User: How can a nanobody grip a site where an acidic helix face meets loops of mixed polar and hydrophobic character? The target is translation initiation factor 2 subunit beta from Methanothermobacter thermautotrophicus.

Target: MDDYEKLLERAIDQLPPEVFETKRFEVPKAYSVIQGNRTFIQNFREVADALNRDPQHLLKFLLRELGTAGNLEGGRAILQGKFTHFLINERIEDYVNKFVICHECNRPDTRIIREGRISLLKCEACGAKAPLKNV

Starting nanobody: EVKLVESGGGLVQPGGSLRLSCAASGFDFRYYQMGWYRQTPGKQRDLVADISNGGGTKYGDSVKGRFTISRDNTKNTVYLQMNSLKPEDTAVYYCARQQYTYTPGPDYWGQGTQVTVSS

Backbone model:
């Protein structure tokens, strides 16, 4: 084993386990279909559950980012307009980075809390709190 | 389209310095962790440094104290200042964006920029 491989192992050990072994934090791809002038995200609840987030909060974010209207129907989301699954999943990645990943330690062990009128992203791993803008 | 473009590589003598830049586009740069990786032929890409969206940094042991990662969110650019370069630092350096949802780890890479440190 050369010295370079030892340096790599040490760098990996210094990163949060979830960054390299994020099998625990695996989010299914949103599966969507376009029917007419609407787009249906069939597994929307599964995605929101994997993020440990309120489906309404995720939906509001998507509607704002896509510039459209929509609603929840059972376990799926219905969007007005035609959106590719690629675009939807890129916006979900944006959501994760804004509202799920701790901005200080990069761990996903976070929740959204309210203190007074301000929403905060609280990290359960490092204790950081970061203000969030409302969706 | 996510796009990462590295620049600033080149040939330098041991003890010299280089500054790498990575221009990012196609995503909201402010909210993504970014990193620099390097690769020598026949080996895996190795983390050199990363920087969180909040500005926290992490370095490989072999570059601590010599390299500094930074970001400018107004220019959508991440930098790697490399000082006191050694022949062991010779590699192709890649800029990467971190993904958390589908395939954990870096999801987009730049084309790479060659850094060669030789006496």
């Amino acid at each position: 084993m050369d010295d370079y491989e030892k340096l790599l192992e040490r760098a990996i050990d210094q990163l949060p386990p979830e960054v390299f072994e994020t099998k625990r934090f695996e989010v299914p791809k949103a599966y969507s279909v376009i029917q007419g002038n609407r787009t249906f995200i069939q597994n929307f609840r599964e995605v929101a559950d994997a993020l440990n987030r309120d489906p309404q909060h995720l939906l509001k974010f998507l509607l704002r980012e896509l510039g459209t209207a929509g609603n929840l129907e059972g376990g799926r989301a219905i969007l007005q307009g035609k959106f590719t699954h690629f675009l939807i999943n890129e916006r979900i990645e944006d959501y994760v980075n804004k509202f799920v990943i701790c901005h200080e330690c990069n761990r996903p062990d976070t929740r959204i809390i309210r203190e007074g009128r301000i929403s905060l992203l609280k990290c359960e791993a490092c204790g950081a709190k970061a203000p969030l803008k409302n969706v | 389209e996510v796009k990462l473009v590295e620049s600033g590589g080149g040939l330098v003598q041991p003890g010299g310095s280089l500054r790498l830049s990575c221009a990012a586009s196609g995503f909201d740069f402010r909210y993504y962790q970014m990193g620099w990786y390097r690769q020598t032929p026949g080996k895996q890409r190795d983390l050199v440094a990363d920087i969180s969206n909040g500005g926290g940094t992490k370095y490989g042991d072999s570059v601590k104290g010599r390299f500094t990662i930074s970001r400018d969110n107004t220019k959508n650019t991440v930098y790697l200042q490399m000082n006191s370069l050694k022949p062991e630092d010779t590699a192709v350096y890649y800029c990467a964006r971190q993904q958390y949802t589908y395939t954990p780890g870096p999801d987009y890479w730049g084309q790479g920029t060659q850094v060669t440190v030789s006496s």

Reply: Polar groups that give up water need new partners, and hydrophobic ones need a close fit. All structures and outcomes here are computed rather than measured, with variants compared by a predicted interface score. Numbering is sequential along each chain. Each variant builds on the best design so far, the reference.

User: What do binder mutations Y102T and Y108R do?

Reply: The starting design has no reliable pose, so the contacts of these CDR3 tyrosines are unknown. The variant is inferior by the score. Its placement is also uncertain, leaving the loss unexplained.

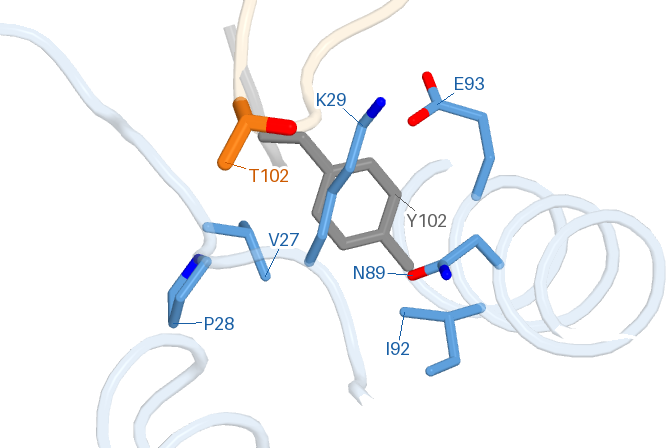
Y102T near target V27, K29 and E93, with the old side chain gray, the new one orange and the target blue. Throughout, dashed lines are the polar contacts of just the one model drawn; the description keeps to bonds found in a majority of the models.

User: What about Q99L, Y100F and T101Y?

Reply: These CDR3 residues have no known partners either. By the score, this combination is inferior, and no dependable pose shows why.

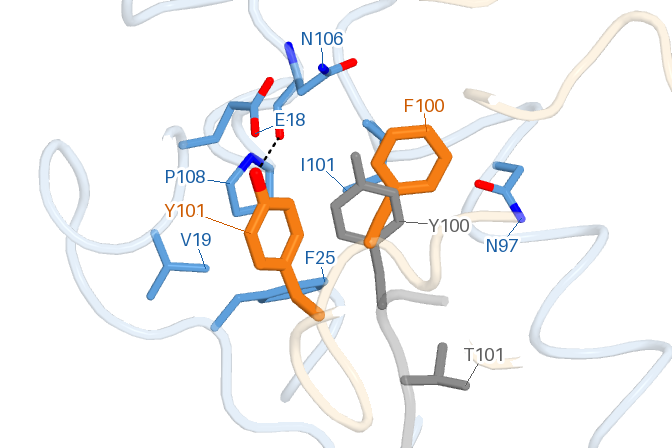
T101Y and Y100F with target F25, N97 and I101.

User: And K58N with T101G?

Reply: Neither K58, in CDR2, nor T101 can be placed against the target. The pair scores as inferior, with the docking still unresolved.

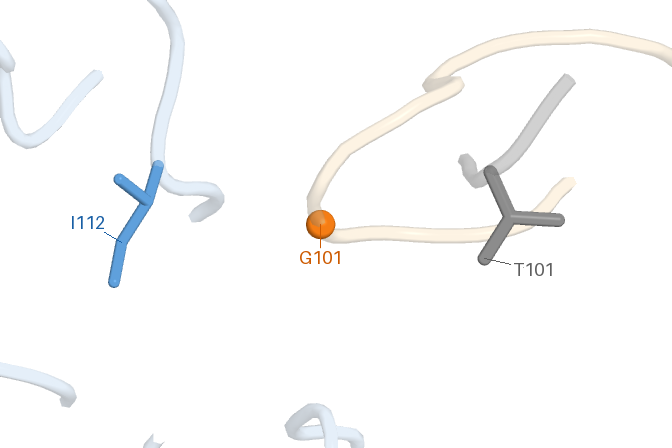
T101G with target I112.

User: How do Y31T, Y102W and P104A fare?

Reply: The original contacts, in CDR1 and CDR3, are unknown. This variant proves inferior by the score and offers no trustworthy structure to interpret.

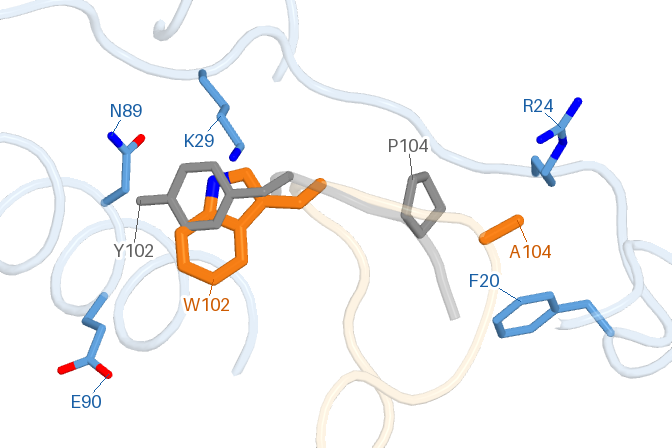
Y102W and P104A with target F20, R24 and K29.

User: What happens with Y100G and T101G?

Reply: Both side chains lack established partners. Removing them leaves the score about level and the pose uncertain. The starting design remains the reference.

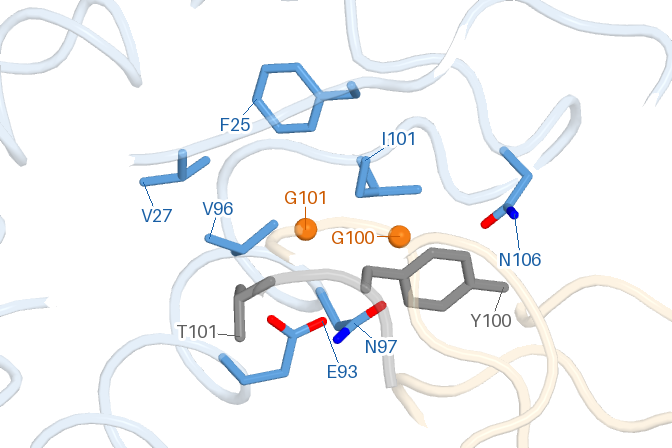
Y100G and T101G with target F25, E93 and V96.

User: And S52T?

Reply: S52 sits in CDR2, with no assignable contacts. The variant is slightly superior by the score and becomes the reference. A pose now emerges in which T52 hydrogen-bonds to the backbone of target H103 and rests against target N106. Threonine keeps the hydroxyl and adds a methyl group, which may help orient it.

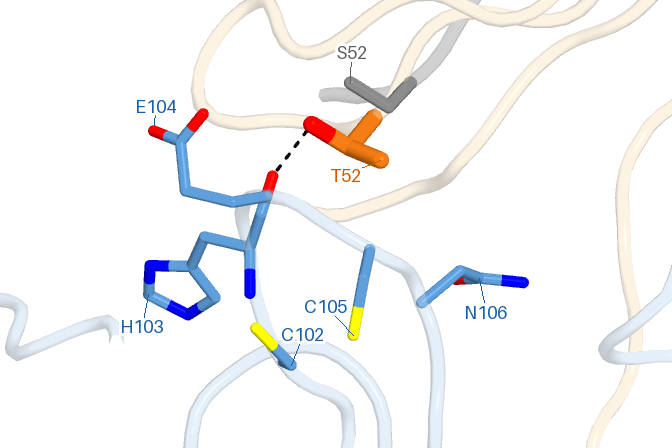
S52T with target H103, E104 and N106.

User: What does Y100G do alone?

Reply: Y100 lies against target I101 and N106, hydrogen-bonds to N106, and bonds through its backbone to target E93. The score rates glycine inferior, and the pose becomes uncertain. In this background, the loop may need the ring's packing or tolerate added flexibility poorly.

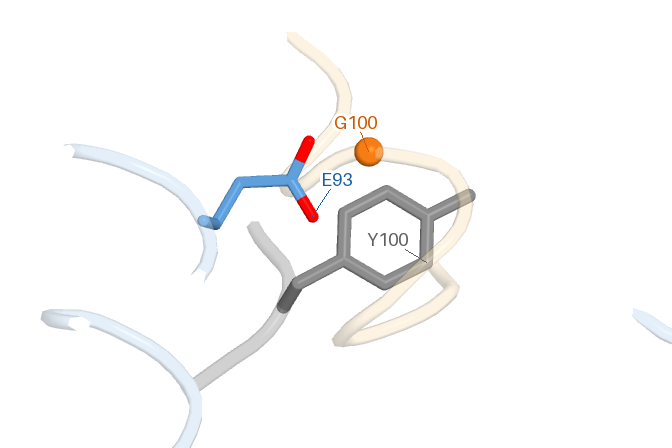
Y100G with target E93.

User: How about N53S, K58N and Y102P?

Reply: N53 leans on target H103, and K58 grazes target E18. Y102 meets target K29 and shares a backbone hydrogen bond with target V27. This variant is far superior by the score, and all three mutations carry forward.

The pose shifts. S53 only brushes H103, N58 has no steady partner, and P102 keeps the tyrosine's contacts. Binder Y31 now reaches target N97, T52 bonds to the backbone of target E104, and T103 meets target E26, while Q99 loosens from target E93. Proline may stiffen CDR3 and the smaller serine may let CDR2 settle, but their contributions cannot be separated.

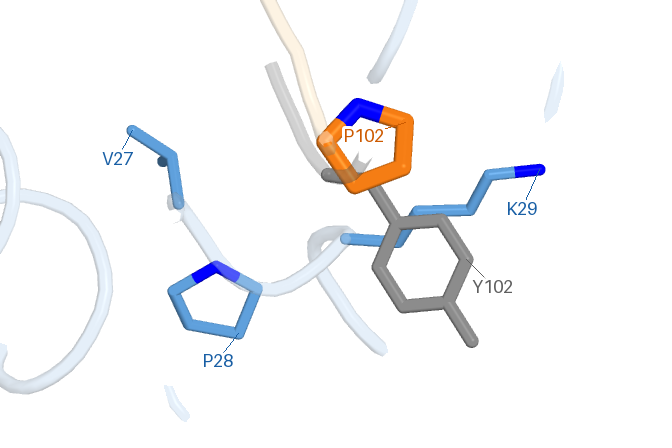
Y102P with target V27, P28 and K29.

User: What does P102D do?

Reply: P102 has the backbone bond to target V27 and touches target K29. Aspartate is far inferior by the score, with no reliable pose. Losing the ring's constraint, or bringing negative charge toward an acidic site, could be responsible.

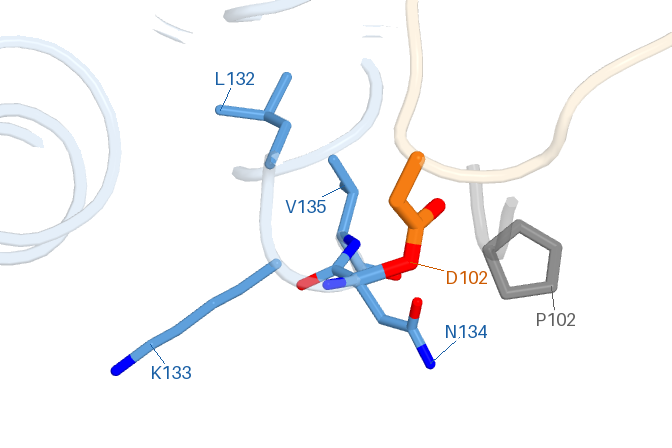
P102D with target L132, K133 and N134.

User: And Y100F with P102I?

Reply: Y100 now nestles among target F25, V96, N97, I101 and N106, bonding to E93 and N106, while P102 meets target V27 and K29. The score is about unchanged, so the reference stays.

F100 loses the N106 bond and some packing. I102 keeps proline's contacts and adds target N89. Elsewhere, S53 gains a bond to target H103, while R97 loses its salt bridge to target E90. Gains may offset losses, and proline appears replaceable here.

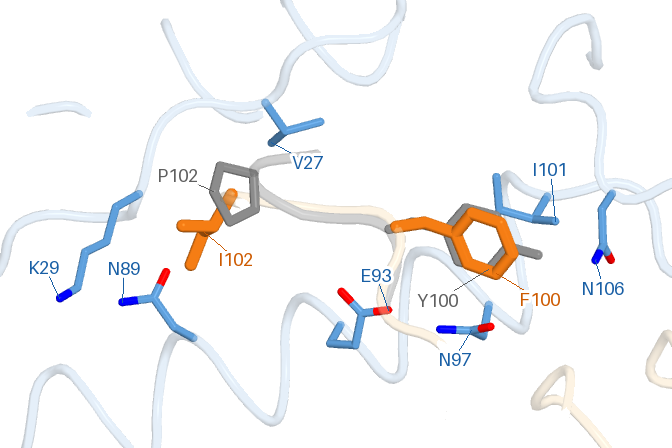
Y100F and P102I with target V27, K29, N89 and N106.

User: What about G54K, Q98K and T101F?

Reply: G54 pairs backbone to backbone with target H103, and Q98 skims target E93 and N97. T101 touches target V27 and V96 and bonds to E93 through both backbone and side chain. By the score the variant is far inferior, and its placement is unclear. Phenylalanine removes a hydroxyl suited to the carboxylate, and lysine may crowd position 54, though neither effect is isolated.

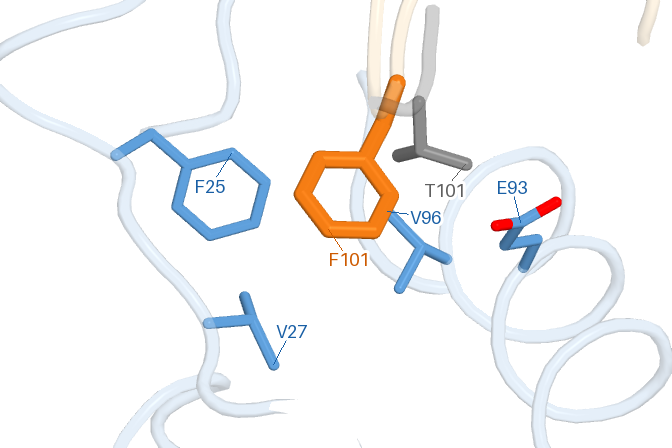
T101F with target F25, V27, E93 and V96.

User: How do Y31T and T52R fare?

Reply: Y31 lies against target N97 and K98. T52 bonds to the backbone of target H103 and E104 and touches N106. The pair comes out far inferior by the score, without a dependable pose. Arginine may be too long for that close approach, and threonine too short to replace the ring.

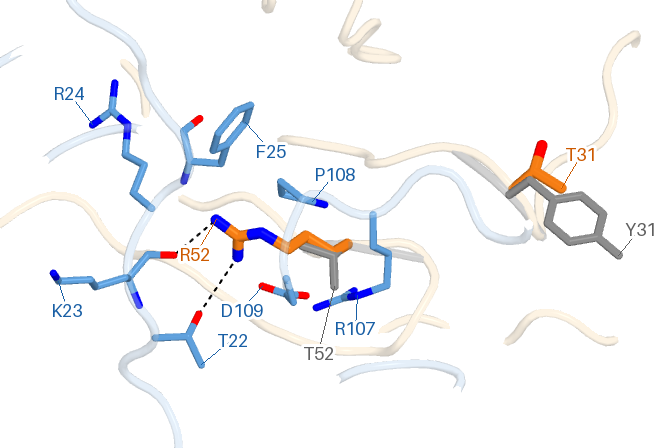
T52R and Y31T with target R24, F25 and R107.

User: And S53T?

Reply: S53 makes only glancing contact with target H103. Threonine scores as far inferior. It brushes H103 too, but Y31 loses target N97 and Y32 loses its bond to the backbone of target D94. Meanwhile T52 gains target C105, and framework Q44 reaches target M1 and E5. The methyl may nudge CDR1 away from the helix, although the local contacts do not explain so large a drop.

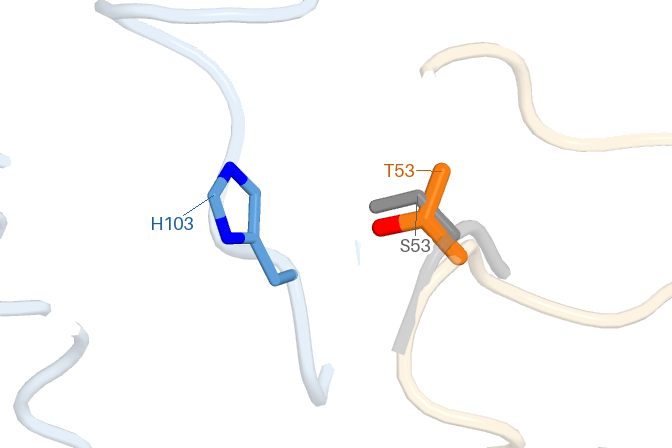
S53T with target H103.

User: What happens with G56S, Q98L and Q99L?

Reply: All three touch the target lightly: G56 at E104, Q98 at E93 and N97, and Q99 at E93. The result is far inferior by the score and cannot be placed reliably. Leucines may suit these polar neighbors poorly, or CDR2 may need glycine's backbone freedom.

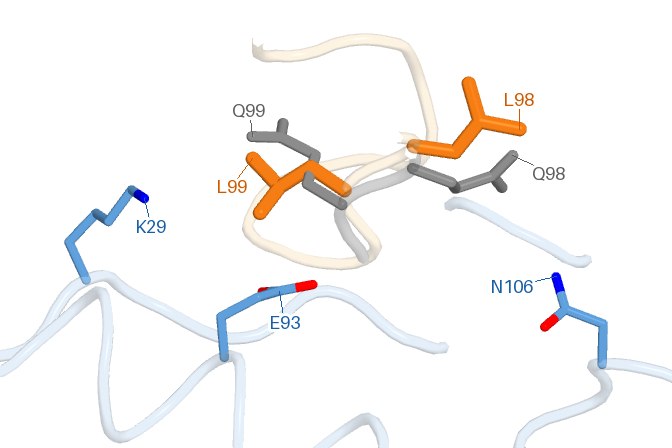
Q99L and Q98L with target K29, E93 and N106.

User: What does Y100F do alone?

Reply: Y100 contacts target F25, V96, N97 and I101 and bonds to E93 and N106. The variant roughly ties on the score and is not kept. F100 retains the backbone bond to E93 but loses F25, V96 and the N106 bond, while S53 gains a bond to the backbone of target H103. The tyrosine hydroxyl seems dispensable.

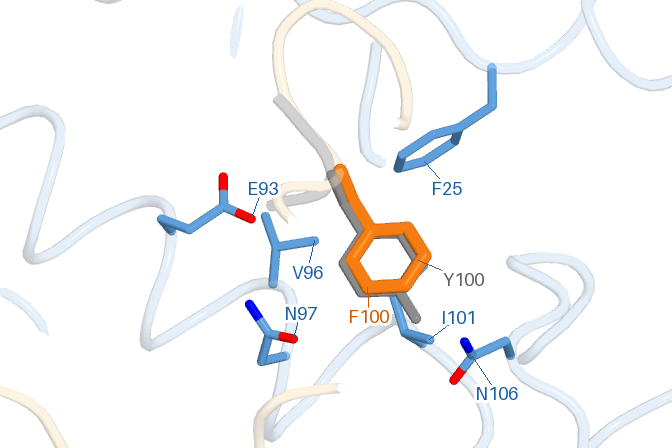
Y100F with target E93, N97, I101 and N106.

User: And Y100G with T103P?

Reply: Y100 has those same contacts, and T103 rests on target E26. This variant is superior by the score and becomes the reference.

G100 keeps only the backbone bond to target E93, and P103 has no steady partner. P102 gains target F25 but loses its backbone bond to target V27, which T101 also leaves. T52 trades target N106 for C105, and S53 bonds to the backbone of target H103. Since Y100G alone is inferior in an earlier background, proline at 102 or 103 may offset glycine's flexibility, but no variant isolates that effect.

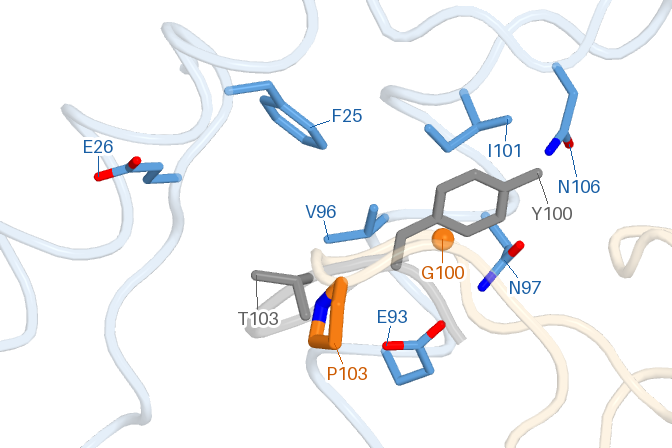
Y100G and T103P with target F25, E26 and E93.

User: Which design is best overall?

Reply: That last variant, carrying S52T, N53S, K58N, Y100G, Y102P and T103P. It is far superior to the start by the score, and its interface is predicted with confidence.

Final nanobody: EVKLVESGGGLVQPGGSLRLSCAASGFDFRYYQMGWYRQTPGKQRDLVADITSGGGTNYGDSVKGRFTISRDNTKNTVYLQMNSLKPEDTAVYYCARQQGTPPPGPDYWGQGTQVTVSS

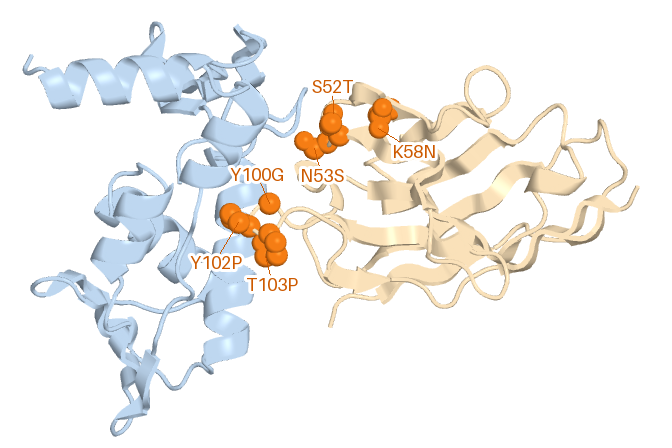
The final complex, with the target pale blue, the binder pale orange and side chains that differ from the start as orange spheres.

User: What does this target want from a binder?

Reply: The predictions favor small CDR2 residues that hydrogen-bond to the backbone of target H103 and E104: threonine at 52, serine at 53 and glycine at 54. Nearby, binder Q33 bonds to target N106.

Along the target's helix, they favor aromatic packing and polar partners. Binder Y31 covers N97 and K98, Y32 bonds to D94, R97 and Y108 engage E90, and T101 joins the backbone of residue 100 in holding E93. Beside target V27, binder position 102 suits a nonpolar residue such as proline or isoleucine. Glycine at 100 is favored only in the design with both new prolines.

They disfavor threonine at 53 and aspartate at 102. Less certainly, because the mutations come in groups, they also argue against long cationic side chains at 52 and 54, threonine at 31, leucines at 98 and 99, and aromatic rings at 101.